# Mutations in a nanobody designed against a putative pterin-4-alpha-carbinolamine dehydratase

The target was a putative bacterial pterin-4-alpha-carbinolamine dehydratase: MSTTAEQLSQKKCAPCEGGVPPLSAQEARDLVAQVEGWVISDDGKRIRREWTAKHFKAAMEFLNRVAELAEEDGHHPDLHLSGYRHVTIELTTHAIGGLSENDFILAAKINRLPIAIRG

Starting nanobody, numbered sequentially: ELQLVESGGGLVQAGGSLTVSCAASGFTFSTYTMGWSRQAPGKERELVAYILRLGITFYEDTVKGRFTISRDNAKNTLYLQMNSLKPEDTAMYYCARLDTTTNEPAYWGQGTQVTVSG

This is the structural model for those sequences.
């Protein structure tokens, strides 16, 4: 039986059509437990994860991999690079004003991407 | 009008398998989280599995690995495949639409009885 984390990483993001409610707080909690390193925002409408890359080039390589993934799945996170190597990625589904399965699908896929981190 | 109609319950021997089904109508099935709850004699109703609109599933620990929840959004139908059934799985099984805010069952049908002997 595949784990929920495996199920997430194997799914494709799908458009959120009108009338789709945001995930409930409990659903978001159940899902965030499956994606290591991601936390739910105080207002419950976003998830975020932070990395400290080895150096600037490593941060840029990781962010470019995230960009390719986002284009393939049609779901685009907010990407932040600061302090030349500190990466923050945030996910939300603007069309519904909150979290959707897409946010967690992409989070699970991002978690599988290589990043060179400080040892 | 919202309707959830369960079927497929019955008597089965321990170790056996059974699939219960739920026909849904009166709402946009494909946009809601759906689940199966059960109520054993003398016990409170408990949610044993739920499935999100894109098919991500969650299970109560006592059924994980034995039960499989699935949905067919084109047919507005929810399923629960139950394998390796045990006498403690004996219960009335209810199809439920979960509340979008609390994730608690908000609407359910009349249920279908599953009885596991031996």
């Amino acid at each position: 039986m595949s784990t929920t984390a495996e199920q997430l990483s194997q799914k494709k993001c799908a458009p959120c059509e009108g009338g789709v409610p945001p995930l409930s707080a409990q659903e978001a909690r159940d899902l965030v437990a499956q994606v290591e390193g991601w936390v739910i925002s105080d207002d419950g409408k976003r998830i975020r994860r932070e990395w400290t890359a080895k150096h600037f080039k490593a941060a840029m390589e990781f962010l470019n991999r995230v960009a390719e993934l986002a284009e393939e799945d049609g779901h685009h996170p907010d990407l932040h690079l600061s302090g030349y190597r500190h990466v923050t990625i945030e996910l939300t589904t603007h069309a519904i004003g909150g979290l959707s399965e897409n946010d967690f699908i992409l989070a699970a896929k991002i978690n599988r991407l290589p990043i060179a981190i400080r040892g | 009008e919202l309707q959830l109609v369960e079927s497929g319950g019955g008597l089965v021997q321990a170790g056996g398998s059974l699939t219960v089904s739920c026909a849904a109508s009166g709402f946009t099935f494909s946009t809601y989280t759906m689940g199966w709850s059960r109520q054993a004699p003398g016990k409170e109703r408990e949610l044993v599995a739920y499935i999100l609109r894109l098919g991500i599933t969650f299970y109560e620990d006592t059924v994980k690995g034995r039960f499989t929840i699935s949905r067919d959004n084109a047919k507005n139908t929810l399923y629960l495949q139950m394998n390796s059934l045990k006498p403690e799985d004996t219960a009335m099984y209810y199809c439920a639409r979960l509340d979008t805010t609390t994730n608690e069952p908000a609407y359910w049908g009349q249920g279908t009885q599953v009885t596991v002997s031996g």

All structures and binding outcomes were computed, with no experimental measurement.

Trial 1. The binder mutations T33F in CDR1 and N103F in CDR3 were predicted to be severely damaging. In the starting design, T33 had hydrogen-bonded to target E27, and N103 had rested against target Q26 and E27. The variant could not be placed reliably on the target. Bulky nonpolar rings may have suited this polar patch poorly, although their effects were not separated. The starting design remained the parent sequence, on which further mutations were made.

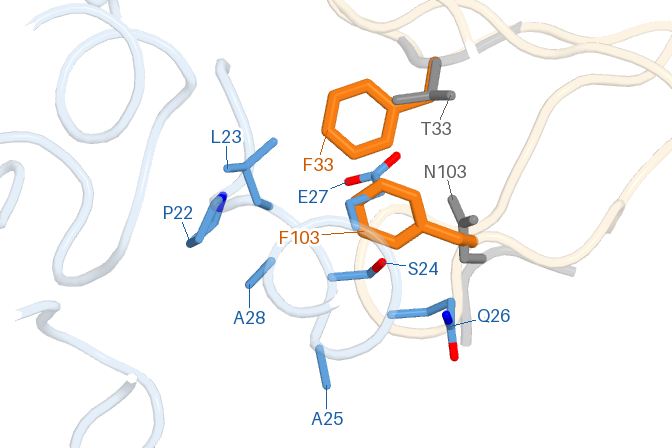
T33F and N103F, overlaid on the parent's pose near target S24, Q26 and E27, with old side chains in gray, new ones in orange and target residues in blue. Here and below, any dashes link polar atoms that lie close in one sampled model; the text goes by what most predictions agree on, which may be fewer bonds.

Trial 2. With T101L and N103Y, both in CDR3, the nanobody was a far poorer predicted binder. T101 had only grazed target S24 and A25, whereas N103 had lain against target Q26 and E27. No dependable complex emerged. Enlarging the side chains may have crowded the start of this target helix, but neither mutation could be blamed alone.

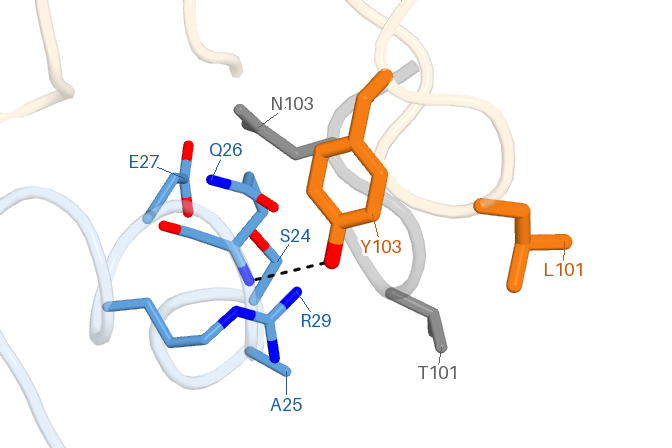
T101L and N103Y beside target S24, A25, Q26 and E27.

Trial 3. Combining I56Y in CDR2 with T100H in CDR3 greatly underperformed the parent sequence in silico. I56 had fitted against target Q7, L8 and K11, and T100 against target P21. The variant's binding mode was uncertain, so poor accommodation of one or both aromatic rings was only a possible explanation.

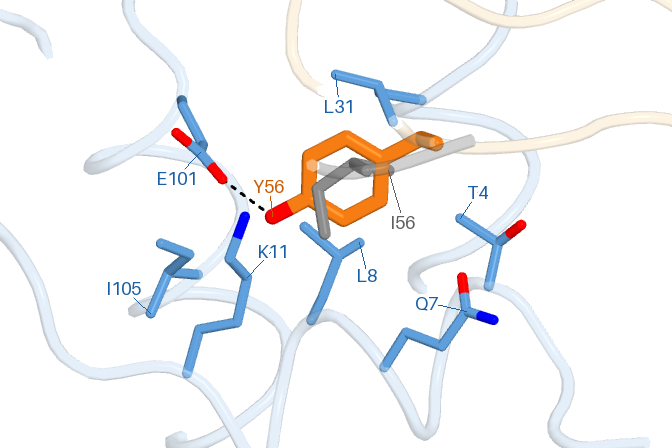
I56Y among target Q7, L8, K11 and E101.

Trial 4. The CDR2 mutations L52I and R53K were predicted to be highly damaging. L52 had contacted target E27, L31 and E101, while R53 had leaned on target V20 and hydrogen-bonded through its backbone to target E101. Although hydrophobicity and charge were conserved, no reliable placement was found, suggesting that side-chain shape mattered at one or both positions.

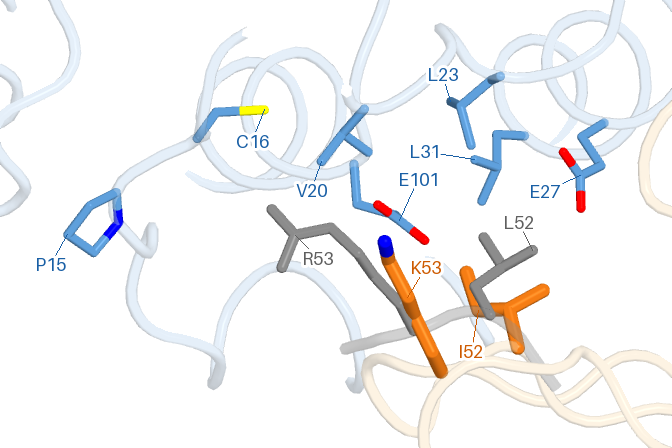
L52I and R53K with target V20, E27, L31 and E101.

Trial 5. Pairing L52V with N103Y gave a much poorer predicted binder, with no well-defined complex. Valine may have been too short to replace leucine against target E27, L31 and E101, and tyrosine too large beside target Q26 and E27. Every aromatic substitution at binder position 103 had fared badly, but always alongside another mutation.

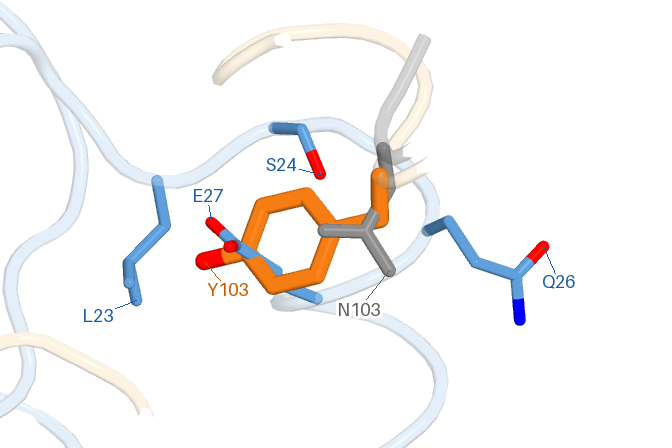
N103Y, superimposed on the parent's pose, near target S24, Q26 and E27.

Trial 6. T31V in CDR1 and T101H in CDR3 were predicted to be tolerated, leaving performance about level. V31 settled against target V20, where threonine had only skimmed target V20 and P21. H101, like its predecessor, hardly reached target S24 and A25. The added nonpolar contact brought no net benefit in this pairing, and the parent sequence was retained.

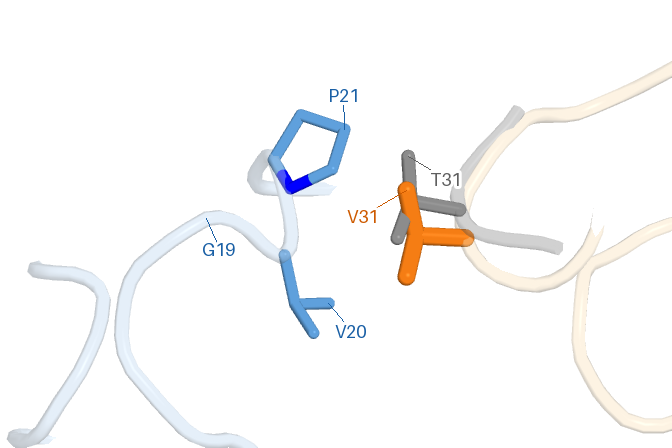
T31V next to target G19, V20 and P21.

Trial 7. L52I alone underperformed by a wide margin in silico. Leucine's fit against target E27, L31 and E101 gave way to an unreliable placement, showing that this mutation could cause a large loss without R53K. Isoleucine has the same size but branches closer to the backbone, which probably disturbed the packing or the conformation of CDR2.

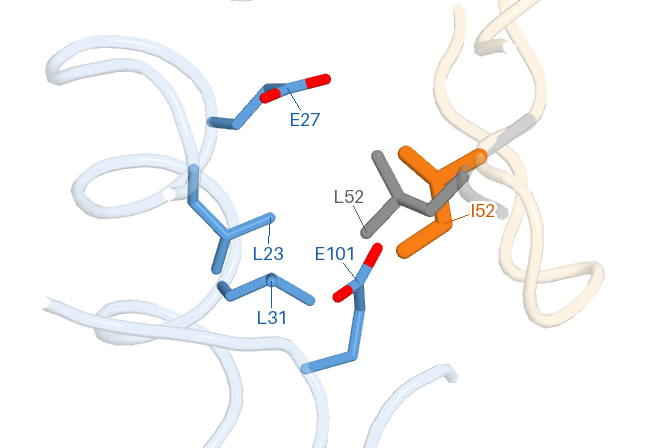
L52I among target L23, E27, L31 and E101.

Trial 8. L54S in CDR2 with T101S in CDR3 was predicted to be strongly damaging. L54 had packed against target A14 and E101, with backbone hydrogen bonds to target K11 and E101, while T101 had been marginal to the interface. The variant had no trustworthy binding mode. Loss of leucine's bulk seemed the likelier cause, although it was not isolated.

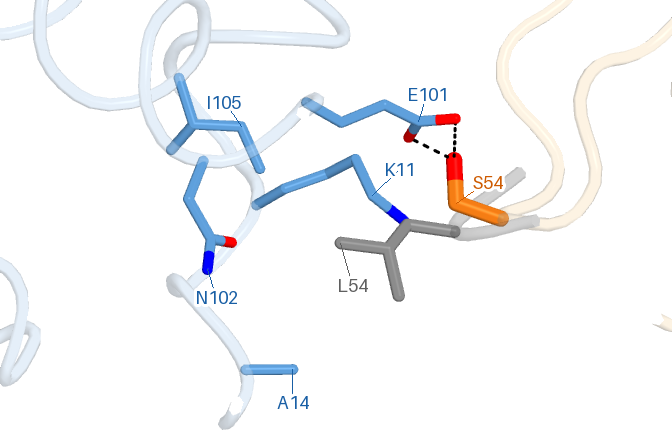
L54S near target K11, A14, E101 and N102.

Trial 9. T57S, in CDR2, was predicted to be advantageous. Serine kept threonine's backbone hydrogen bonds to target T4 and Q7, along with the side-chain bond to Q7, so the methyl group appeared dispensable. Elsewhere, binder T33 lost its packing against target E27. These contacts did not explain the gain. The variant became the parent sequence.

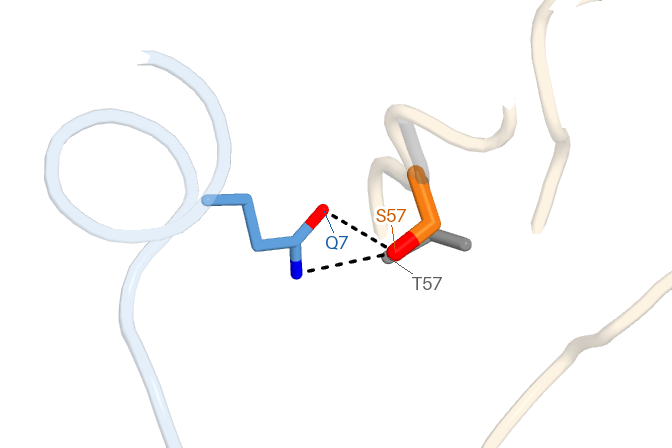
T57S beside target Q7.

Trial 10. L54Y produced a far poorer predicted binder than the new parent sequence. Leucine had sat against target A14 and E101, but the tyrosine variant yielded no credible complex. Its long, rigid side chain may have been difficult to fit while preserving the backbone hydrogen bonds to target K11 and E101.

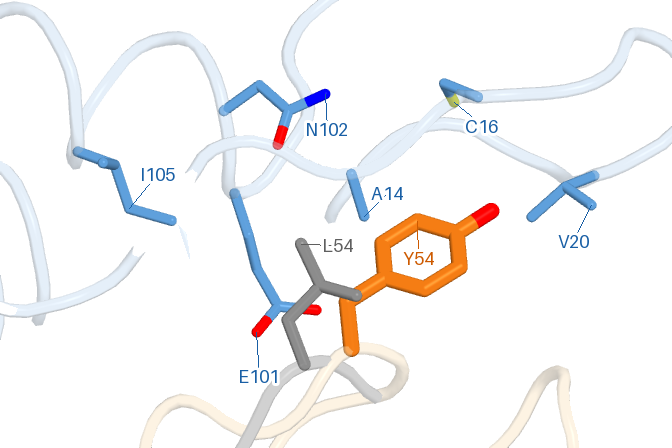
L54Y with target A14, C16, V20, E101 and N102.

Trial 11. L52N was predicted to be very damaging, and left the nanobody's position unresolved. Asparagine branches at the same point as leucine but is polar, probably a poor match for target L31 and the aliphatic portions of target E27 and E101. Together with L52I, this suggested that the site required both leucine's shape and its hydrophobicity.

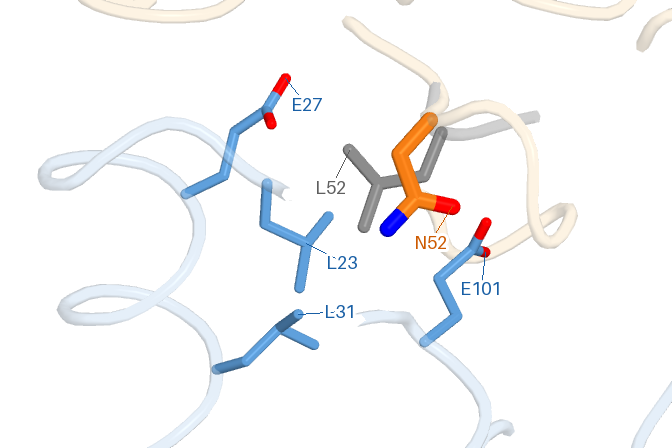
L52N, overlaid on the parent's pose, among target L23, E27, L31 and E101.

Trial 12. R53P was predicted to be tolerated, roughly matching the parent sequence. Proline kept the contact with target V20 but, lacking a backbone NH, lost the hydrogen bond to target E101. The nanobody shifted, bringing its T31 against target G19 and V20 and its Y50 against target M1. Hydrogen bonds from T33 to target E27 and from Y50 to target D30 disappeared, as did L52's contact with target L31. Gains and losses apparently balanced, and the mutation was not kept.

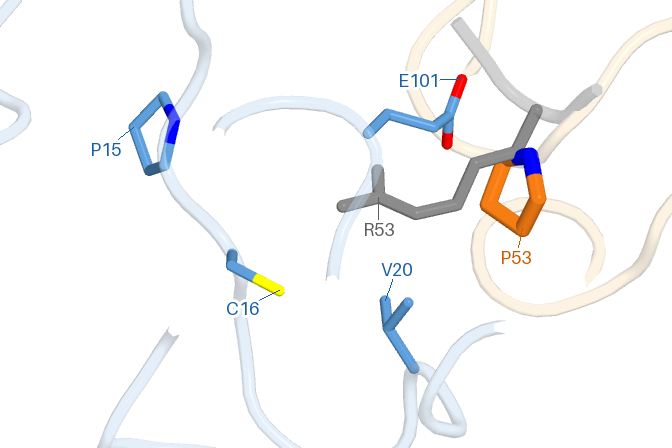
R53P near target P15, C16, V20 and E101.

Trial 13. L54F underperformed the parent sequence in silico. The ring reached beyond target A14 and E101 to C16, V20 and N102, keeping the backbone bond to target E101 but losing that to K11. As the nanobody moved, Y50 met target M1, R53 formed a salt bridge with target E27, and G55's backbone bonded to target K11. However, L52, R53 and I56 lost their packing against target L31, V20 and Q7, respectively. Accommodating the ring seemingly cost more than its wider contacts returned.

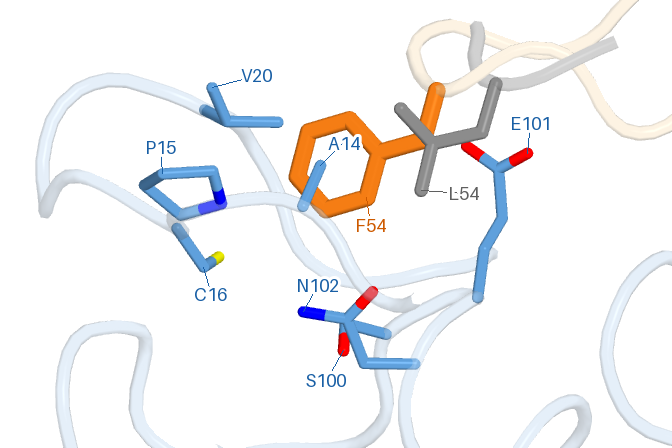
L54F among target A14, C16, V20, E101 and N102.

Trial 14. T31I in CDR1 together with T101V in CDR3 gave a better predicted binder. I31 lay against target V20 and P21, which threonine had scarcely reached, while V101 stayed at the fringe near target S24. A longer hydrophobic side chain on this nonpolar loop plausibly helped, although neither mutation was tested alone. Both entered the parent sequence alongside T57S.

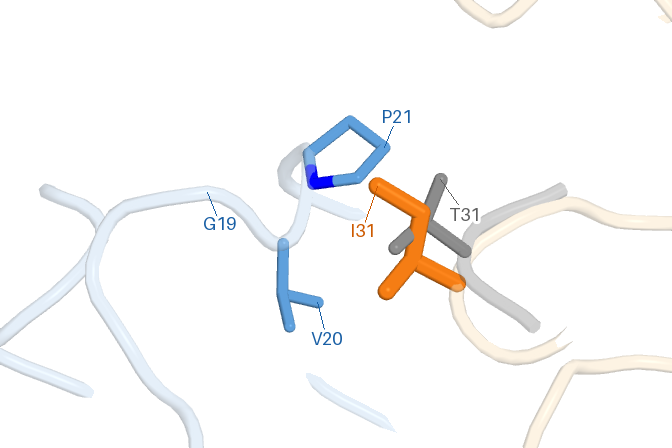
T31I beside target G19, V20 and P21.

Trial 15. R53I was predicted to be severely damaging. In this parent sequence, arginine had touched target V20, hydrogen-bonded to the backbone of target P15, and bonded through its own backbone to target E101. The variant could not be positioned with confidence. Because proline had been tolerated in an earlier parent, isoleucine's branched shape seemed a better explanation than loss of charge.

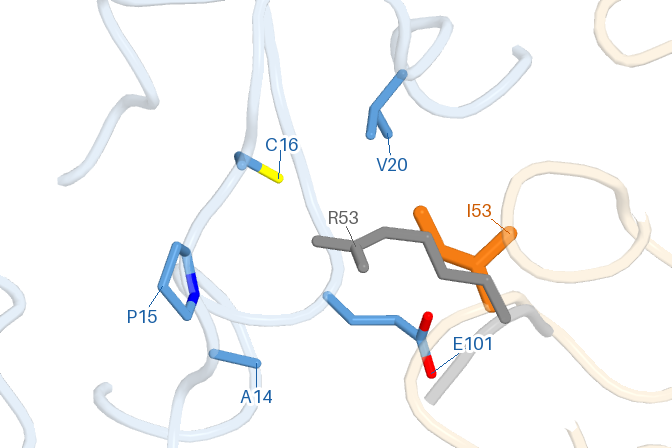
R53I, superimposed on the parent's pose, near target P15, V20 and E101.

Trial 16. The reversion I31T, combined with L54S, yielded a poorer predicted binder. T31 failed to maintain isoleucine's contacts with target V20 and P21. S54 kept the backbone bond to target K11 and bonded to target E101 through its hydroxyl instead of its backbone, but lacked leucine's packing against target A14 and E101. Backbone bonds from R53 to target E101 and from S57 to target T4 and Q7 also vanished, suggesting that the smaller side chains together loosened the wider interface.

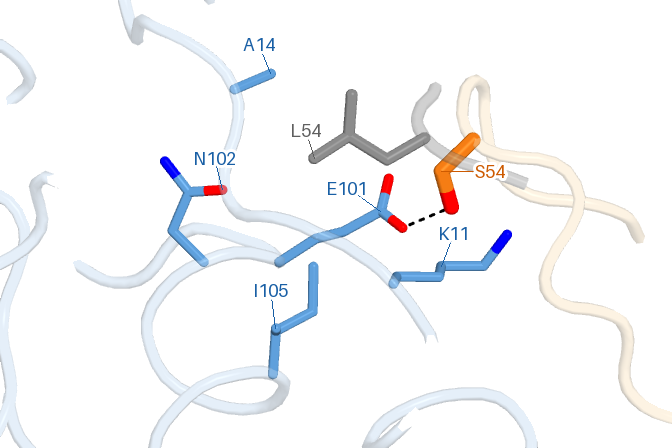
L54S with target K11, A14, E101 and N102.

Trial 17. G55P, in CDR2, underperformed drastically in silico. Glycine had made only glancing contact with target Q7, K11 and E101, yet its replacement left no reliable complex. Glycine permits backbone angles that proline cannot adopt, so the mutation probably distorted the turn that presented the neighboring binder residues.

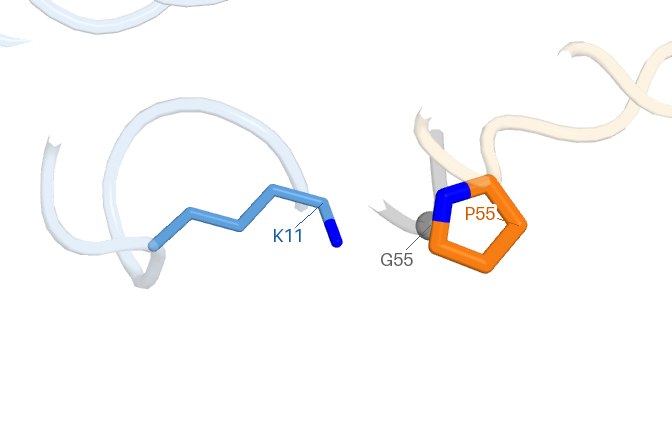
G55P next to target K11.

Trial 18. The variant carrying L54Q in CDR2 and N103G in CDR3 outperformed the parent sequence in silico. Q54 gave up the contact with target A14, preserved the packing against target E101 and the backbone bonds to K11 and E101, and added a hydrogen bond to target N102. Binder G55 and I56 gained backbone bonds to target E101, against which I56 now also packed. G103 shed asparagine's packing against target Q26 and E27, only brushing S24 and Q26. Glutamine's flexible, amide-tipped side chain may have seated CDR2 better, but glycine could also have contributed. Both mutations were carried forward.

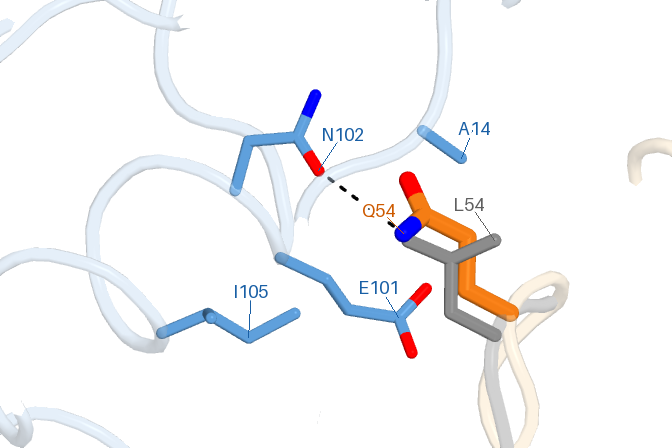
L54Q among target A14, E101, N102 and I105.

Trial 19. T100I and V101L, both in CDR3, were predicted to be damaging. I100 retained threonine's contact with target P21, but L101 only grazed target S24 and A25, losing the backbone-to-backbone hydrogen bond that V101 had made with A25 in this parent sequence. Binder I31, T33 and L52 also lost packing against target P21, E27 and L23, respectively. The added bulk may have eased the loops away from the surface, and neither mutation was kept.

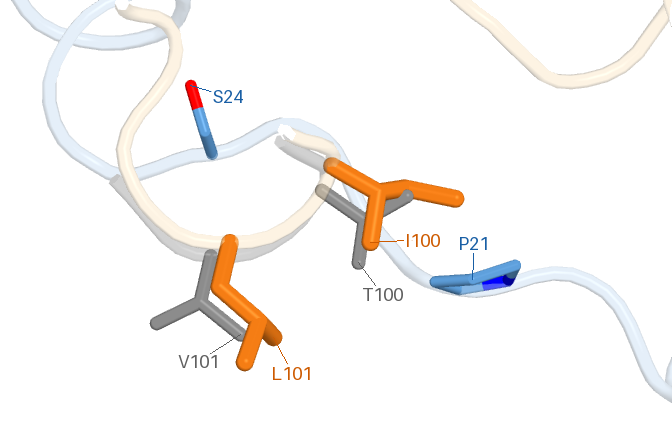
T100I and V101L near target P21 and S24.

The best design, from trial 18, carried T31I, L54Q, T57S, T101V and N103G, and was a far better predicted binder than the starting nanobody, with a confidently modelled interface: ELQLVESGGGLVQAGGSLTVSCAASGFTFSIYTMGWSRQAPGKERELVAYILRQGISFYEDTVKGRFTISRDNAKNTLYLQMNSLKPEDTAMYYCARLDTVTGEPAYWGQGTQVTVSG

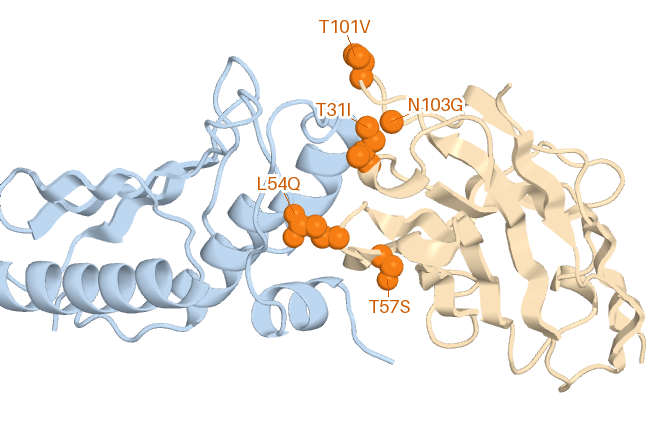
The whole final complex, with the target in pale blue, the binder in pale orange and side chains differing from the start as orange spheres.

Overall, the predictions favored an interface carried by CDR2. The backbone of binder residues 53 to 56 hydrogen-bonded to target E101, while L52 packed against target L23, E27, L31 and E101. Leucine was strongly preferred at position 52, and arginine or proline was accepted at 53. At 54, the best design had a flexible polar side chain reaching target N102, followed by glycine at 55. Aliphatic I56 lay along target Q7, L8 and K11, and the small hydroxyl side chain of S57 bonded to target Q7. Binder F58, against target T4, D30 and L31, and Y50, bonded to target D30, were never varied.

Around this core, the predictions favored a hydrophobic binder residue at 31 against target V20 and P21, a hydroxyl at 33 for target E27, and compact residues at 100, 101 and 103. These preferences, like that for Q54, rested on paired mutations. Single mutations argued against isoleucine or asparagine at 52, isoleucine at 53, aromatic rings at 54 and proline at 55. With less certainty, paired mutations also disfavored serine at 54 and aromatic side chains at 33, 56, 100 and 103.